Reading a nanobody interface with a DUF2188 protein

The target is a small DUF2188 domain-containing protein. Its site is one face of a helix, together with neighbouring strands and a loop. The binder is a nanobody, numbered sequentially along its chain. All structures are computed, as is every judgement that an edit strengthens, weakens or preserves binding.

Target sequence: MARKRYDVVYKLSVWTVTHAGSTVSTHSTKQYAIDAGVALAKANQPSQLIIHRSDGTIEDERTYGNDPFPPRG

Starting binder: EVQLVESGGGLVQAGGSLRLFCAASGFTVSDYIIAWLRQAPGKRREWVALIIRGGQTFYAKSVKDRFTISRDNAKNTVSLQMNSLKPEDTAIYFCAKWGSDPRSGDDSWGQGTQVTVSS

The predicted pose of the binder on its target:
């Protein structure tokens, strides 16, 4: 499945949203980075968002647009 | 009760400007991701502009530098300033409330407002 991948990572002491390894945005708080990651993932479906803890481990994984029968319209 | 109501649509000549408004009730706009999306006849709904809780904005490539999303917390509204309009911008424009919580019940959409750009 060719899902667009977004990550929320703690990188160089700042919360960062990445897409395909490239920085899309940086944020002072984890919550703002999650907001940006969610916004971009929902806007660019089908997509996957991986939220990391500050130590790099995976905290949460979300998939958008995985409904096999989404409403058209 | 959560409600979003779009307004400000209309007919405009190519090169013109319009400002759309999204009036929110039942929630505070600064607590959510607010998105403008559009759907042209026969096409998929596509995102146009986003504003997140911290106020940062994101734009689709096709509208960047022409459209500006803004939030007015005192009026509990979000607006979309659309400049240099093109016939390709013709669509129904929707505002959406998106939560960062994965539950689908946090998402809501307005009824849409029609924008028509004539050449």
């Amino acid at each position: 499945m060719a899902r667009k991948r977004y990550d929320v990572v703690y990188k160089l002491s700042v919360w960062t949203v990445t897409h395909a390894g490239s920085t899309v945005s940086t944020h002072s708080t984890k919550q703002y980075a999650i907001d940006a990651g969610v916004a971009l993932a929902k806007a660019n479906q089908p997509s996957q968002l991986i939220i990391h803890r500050s130590d790099g481990t995976i905290e949460d994984e979300r998939t958008y647009g995985n409904d096999p029968f989404p409403p058209r319209g | 009760e959560v409600q979003l109501v779009e307004s400000g649509g209309g007919l405009v000549q190519a090169g013109g400007s319009l400002r759309l408004f999204c009036a929110a009730s039942g929630f505070t706009v600064s607590d959510y991701i607010i998105a403008w999306l559009r759907q042209a006849p026969g096409k998929r709904r596509e995102w146009v502009a986003l504003i997140i809780r911290g106020g940062q904005t994101f734009y689709a490539k096709s509208v960047k530098d022409r459209f500006t999303i803004s939030r007015d917390n005192a009026k509990n509204t979000v607006s979309l300033q659309m400049n240099s309009l093109k016939p390709e911008d013709t669509a129904i424009y929707f505002c959406a409330k998106w939560g960062s919580d994965p539950r689908s019940g946090d998402d809501s959409w307005g009824q849409g407002t029609q924008v028509t750009v004539s050449s």

The target's helix presents Q31, Y32, D35, A36, V38, A39, L40, K42 and A43, followed by N44 in a loop. Its strands contribute V24 through H27, and R62. Each variant is compared with its parent, the best design so far.

We begin with G99S in CDR3, where the glycine backbone hydrogen-bonds to target K42. The prediction is essentially unchanged binding, so the parent stays. Serine keeps the bond, which needs no particular side chain, while binder P102 moves from target R62 to I34, V38 and I51.

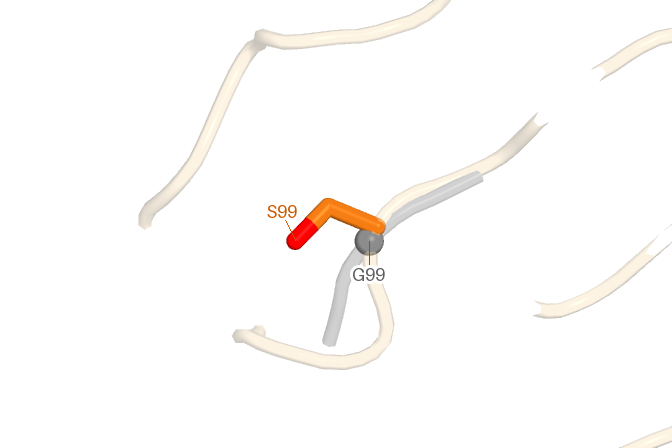
G99S has no target residue close enough to draw; close-ups show old side chains in gray, new ones in orange and target residues in blue. Each close-up shows one of several predicted models, with close polar atoms joined by dashes; the discussion ignores those that don't recur across predictions.

Next door, W98D replaces a tryptophan lying against target A39, K42 and A43. The variant is predicted to rank far below the parent. No reliable pose emerges, but a short, charged aspartate is presumably a poor cover for two alanines and the hydrocarbon stem of a lysine.

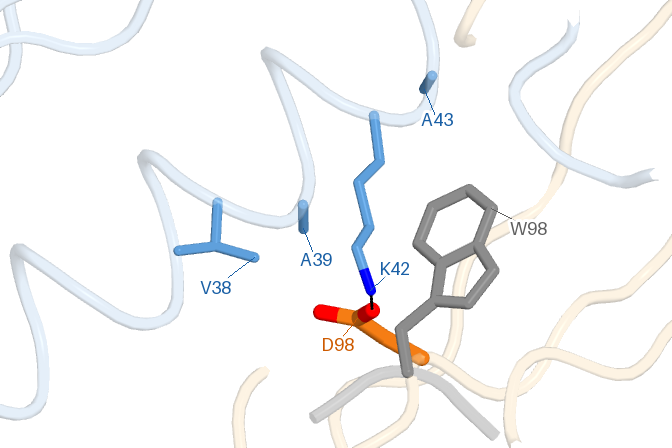
W98D with target V38, A39, K42 and A43.

In CDR2, R53F changes an arginine that touches target Q31 and D35 and forms a salt bridge with the latter. The computed outcome is a steep decline in binding. The binder cannot be placed with confidence. A rigid, nonpolar ring probably fits badly beside these polar residues.

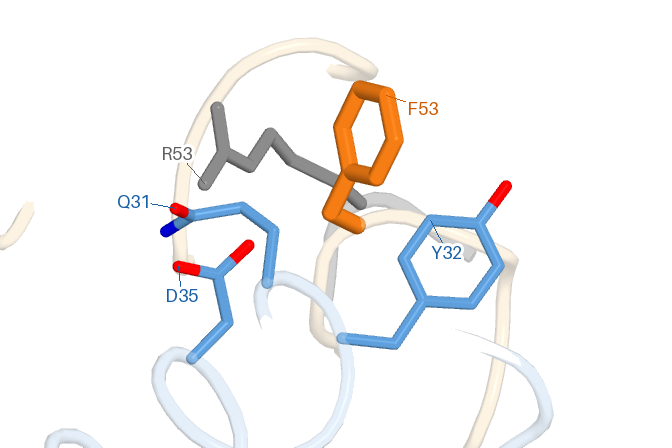
R53F with target Q31, Y32 and D35.

L50K and I52L together alter the CDR2 surface facing the helix, where L50 meets target A39 and A43, and I52 meets target D35 and A36. Relative to the parent, predicted affinity falls sharply. The pose is uncertain. Burying a lysine charge against alanines is a plausible cause, although the two edits cannot be separated.

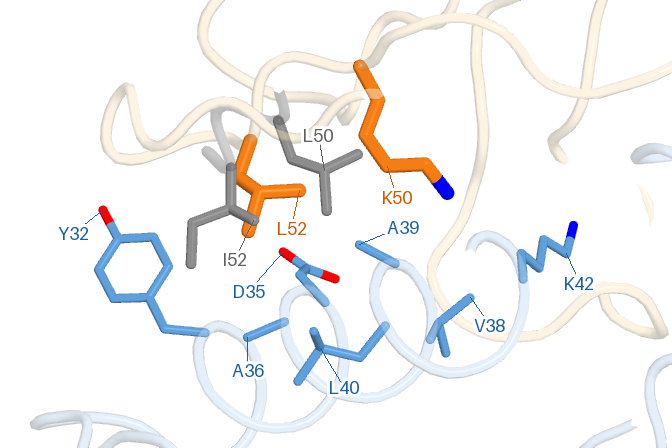
L50K and I52L with target helix residues including D35, A36 and A39.

W98I puts a branched aliphatic side chain where the binder's tryptophan covers target A39, K42 and A43. Modelled binding is far worse than the parent's. With no dependable pose, we can only infer that hydrophobicity is insufficient and that the broad indole ring matters.

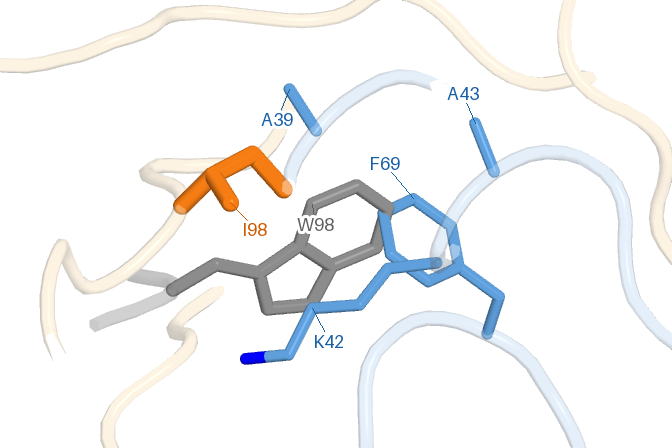
W98I with target A39, K42, A43 and F69.

I52K comes paired with Q56H. The isoleucine rests on target D35 and A36, and the glutamine hydrogen-bonds to target H27. As a result of the pair, predicted affinity drops greatly. No convincing complex is found. Lysine might seem a partner for D35, but it may be too long and polar for this spot, and the histidine could also contribute.

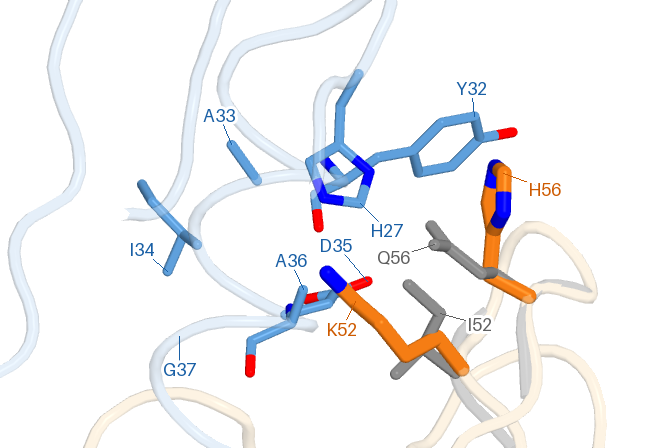
I52K and Q56H, laid onto the parent's pose, with target residues including H27, D35 and A36.

Now consider R53Y, which replaces the arginine contacting target Q31 and D35. The prediction is much weaker binding. Tyrosine touches D35 without a salt bridge. Binder W47 gains target L40, but binder L50 loses target A43 and binder S100 loses its hydrogen bond to D35. As with phenylalanine, aromatic bulk seems hard to accommodate, and the hydroxyl offers no rescue.

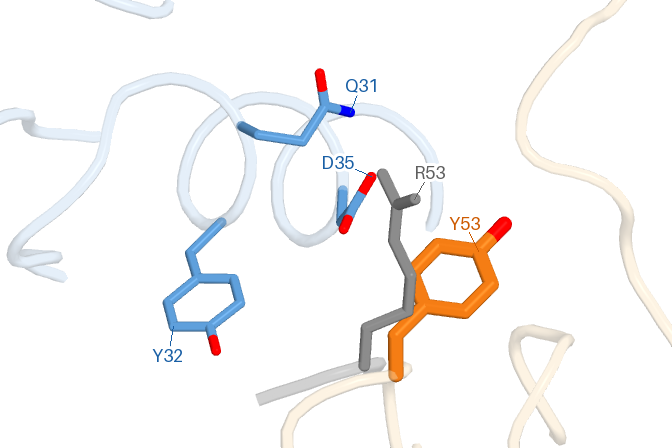
R53Y with target Q31, Y32 and D35.

Q56F exchanges the CDR2 glutamine bonded to target H27 for an aromatic residue. The variant is predicted to rank above the parent, and F56 is carried forward. The ring lies across target S25 and H27, suggesting that in this parent, covering the strand more than repays a lost hydrogen bond. Exposed hydrogen bonds often add little because water competes for them.

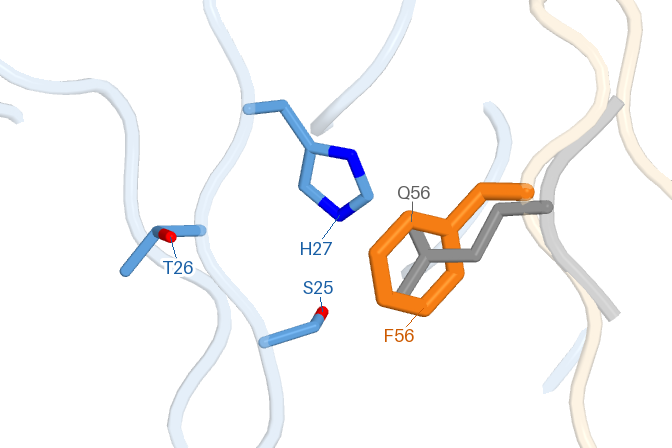
Q56F with target S25, T26 and H27.

I52T makes the binder residue over target D35 and A36 smaller and more polar. The computed outcome is a large decline in binding. Threonine still reaches both, but binder L50 loses target A43 and binder F56 loses target S25. Isoleucine's nonpolar bulk may help seat the surrounding CDR2 residues.

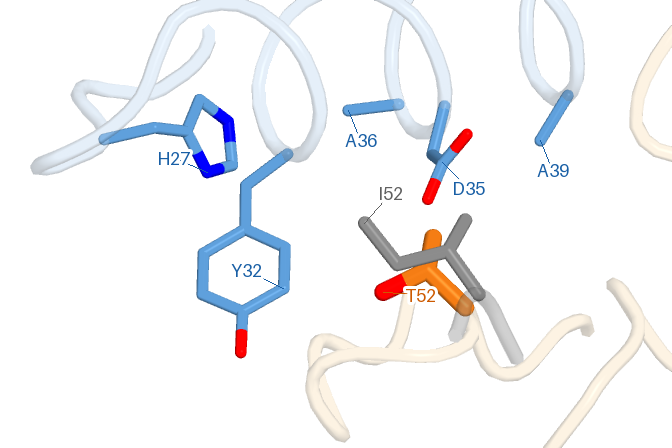
I52T with target H27, Y32, D35, A36 and A39.

F58H alters a CDR2 ring that spans the target's strand and helix, touching S25, A36 and L40. With the parent as reference, predicted affinity decreases steeply. Histidine retains only L40. Binder F56 picks up target A36, while binder L50 loses target A43. The smaller, more polar ring probably fills this largely nonpolar junction poorly.

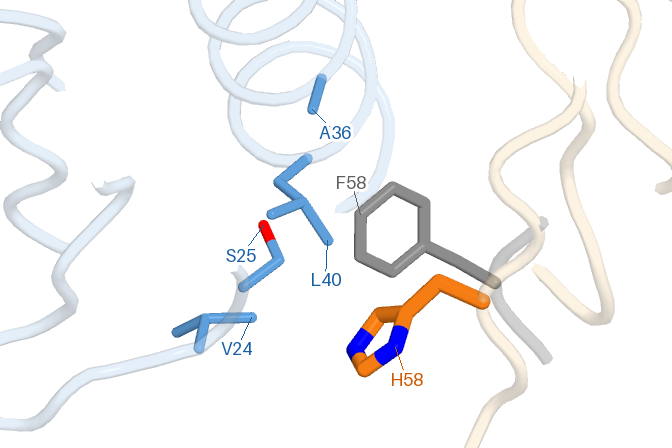
F58H with target V24, S25, A36 and L40.

In CDR1, I33L moves a branch in the side chain contacting target D35, V38 and A39. Modelled binding is worse than the parent's. Leucine keeps those partners, and binder F58 and W109 even gain target V24 and P70, respectively. The contacts do not explain the decline.

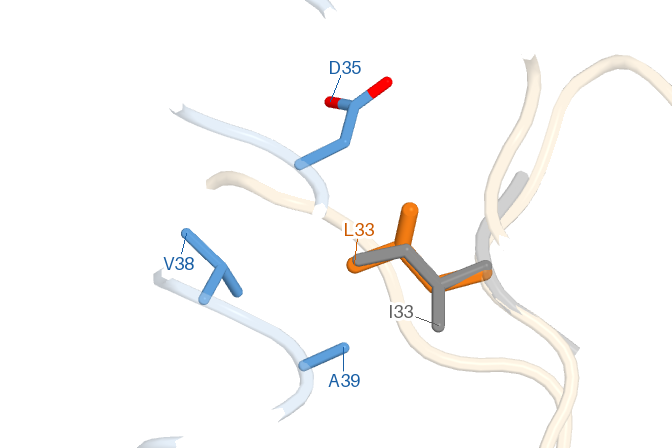
I33L with target D35, V38 and A39.

The next variant combines L50M and P102W. In the current parent, L50 touches target A39, L40 and A43, while P102 in CDR3 rests on target R62. With these edits, predicted affinity decreases. Methionine keeps leucine's partners, whereas tryptophan finds no stable contact. Losing proline's packing and rigidity could be responsible, as could methionine's greater flexibility.

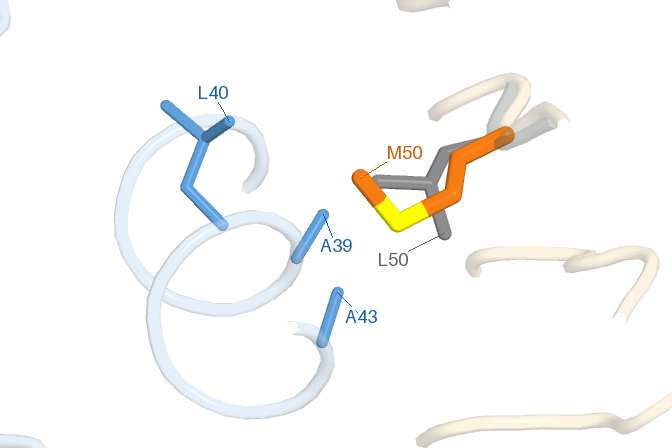
L50M with target A39, L40 and A43.

L50D brings a carboxylate to the leucine's patch of target A39, L40 and A43. The prediction is greatly reduced binding. Aspartate only grazes the alanines, and hydrogen bonds from binder W47 to target N44 and binder S100 to target D35 disappear. CDR3 gains contacts with target Y64, but its R103 approaches the like charge of target R62. The likely problem is that the nonpolar patch cannot compensate aspartate for shedding its water.

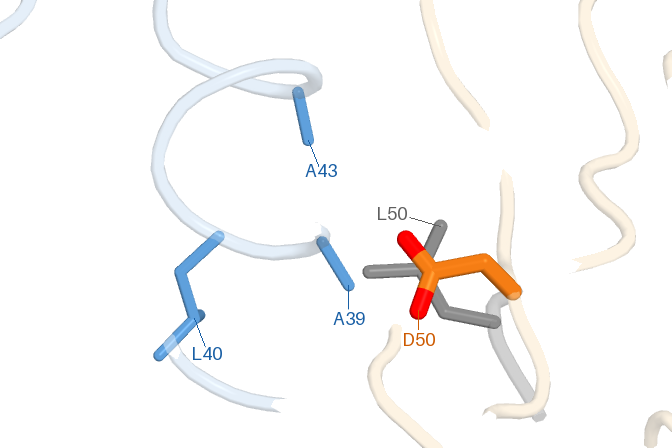
L50D with target A39, L40 and A43.

R53Q and G54S change adjacent CDR2 residues. The arginine touches target Q31 and pairs with target D35, while the glycine hardly reaches target Y32. This variant is predicted to rank above the parent, and both edits are carried forward. The pose shifts, with Q53 against D35 and S54 against Y32. The salt bridge thus appears dispensable in this setting. A slim polar residue beside the aspartate and extra surface against the tyrosine may both help, but neither edit is tested alone.

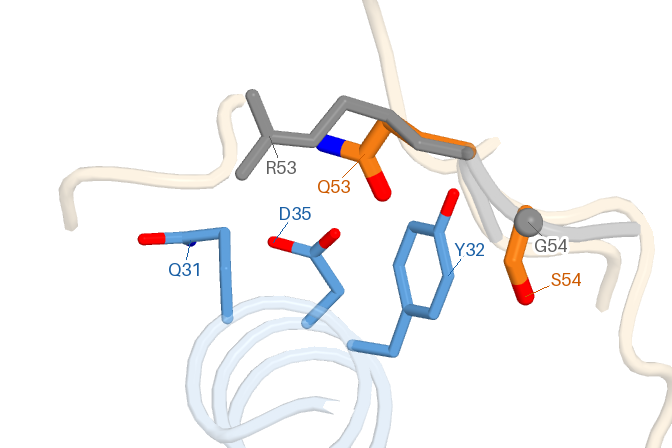
R53Q and G54S with target Q31, Y32 and D35.

W98F trims the binder's ring system, which now lies on target K42 and A43. The computed outcome is a severe decline in binding. Phenylalanine keeps only K42 and the pose moves, bringing binder W47, F58 and W109 against target N44, V24 and F69, respectively. Aromatic character apparently cannot substitute for tryptophan's reach to A43.

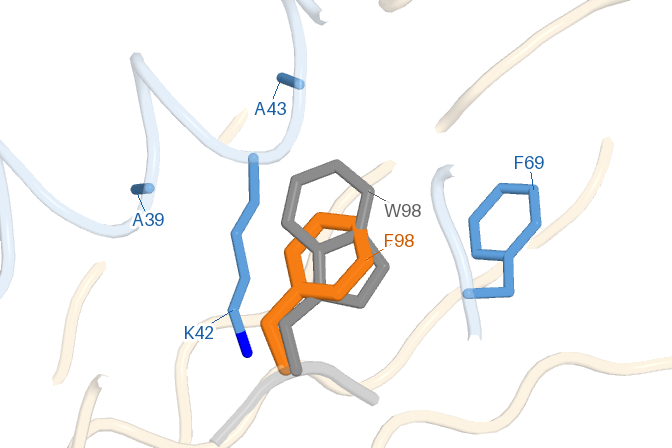
W98F with target A39, K42, A43 and F69.

F56Q restores glutamine in place of the ring on target S25 and H27. Predicted affinity is about level with the parent's, so F56 stays. The hydrogen bond to H27 returns, while binder L50 gains target L40 and binder W98 gains target A39. These contacts may offset the lost ring. Phenylalanine's earlier advantage seems to depend on its surroundings, which now include Q53 and S54.

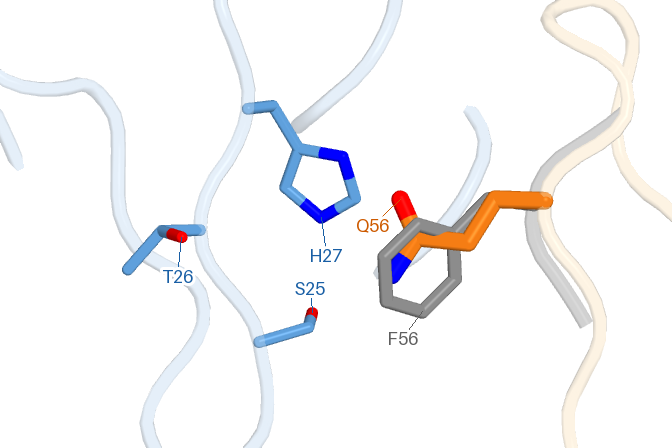
F56Q with target S25, T26 and H27.

W98L and P102S edit CDR3 at the tryptophan on target K42 and A43 and the proline now on target R62 and Y64. Modelled binding is far worse than the parent's. In a shifted pose, leucine retains only K42 and serine only Y64. The other edits at position 98 make tryptophan's loss a likely cause, though serine may add to it.

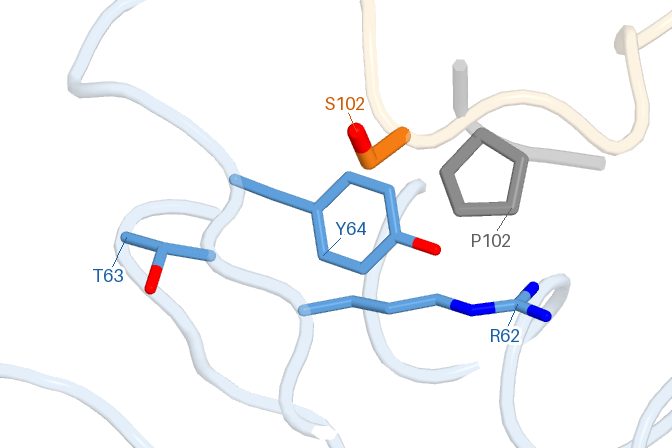
P102S with target R62, T63 and Y64.

W98H places a small nitrogen-containing ring where tryptophan meets target K42 and A43. As a result, predicted affinity decreases. The pose changes, and histidine touches target K42 and F69. Binder L37 also reaches F69, and binder W109 meets target P70 and P71. These contacts with the target's tail may soften the loss, but A43 again goes without its ring.

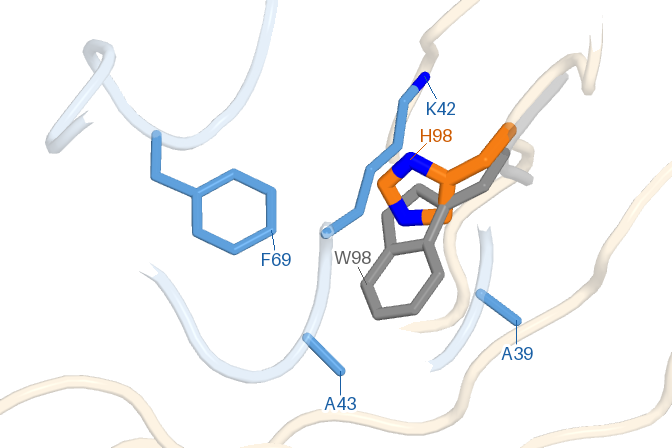
W98H with target A39, K42, A43 and F69.

We return to G99S, in a parent whose glycine only brushes target V38 and K42. The prediction is stronger binding, and the edit is kept. The S99 backbone hydrogen-bonds to K42, and binder S100 gains packing against target D35. Serine may steady the loop in a shape that makes this bond. The starting design already had the bond, which could explain why the same edit was neutral there.

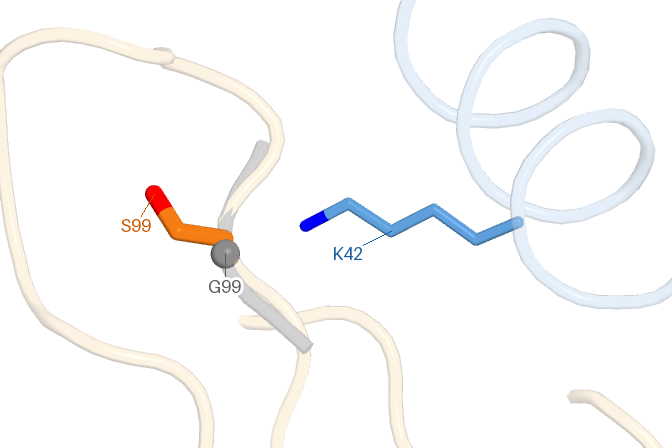
G99S with target K42.

The best design overall carries R53Q, G54S, F56 in place of Q56, and G99S. It is predicted to bind far better than the start, with a confidently modelled interface in which Q53 also hydrogen-bonds to target D35.

Final binder: EVQLVESGGGLVQAGGSLRLFCAASGFTVSDYIIAWLRQAPGKRREWVALIIQSGFTFYAKSVKDRFTISRDNAKNTVSLQMNSLKPEDTAIYFCAKWSSDPRSGDDSWGQGTQVTVSS

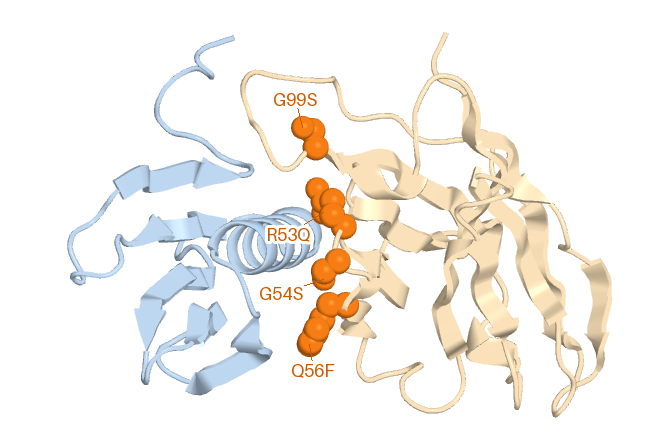
The final complex, with the target pale blue, the binder pale orange and side chains that differ from the start as orange spheres.

Against this target, the predictions favor a closely fitted nonpolar cover for the helix. Binder I33 sits on target V38 and A39, L50 on A39 and A43, and I52 on D35 and A36. Binder F58 bridges target S25, A36 and L40, and binder position 98 calls for a full tryptophan over target K42 and A43.

Around that core, they favor modest polar side chains, with binder Q53 and S100 at target D35, S54 at target Y32, and S99 offering its backbone to target K42. Binder position 56 accepts phenylalanine or glutamine once Q53 and S54 are present. The best design also keeps W47 on target A43 and N44, P102 on target R62, and the salt bridge from D107 to target K42, although none of these is edited alone.

The predictions argue against charge at binder positions 50, 52 and 98, aromatic rings at 53, smaller polar residues at 52 and 58, and any shrinking of W98. Even leucine at 33 is disfavored, so the core appears to need the right shape as well as nonpolar chemistry.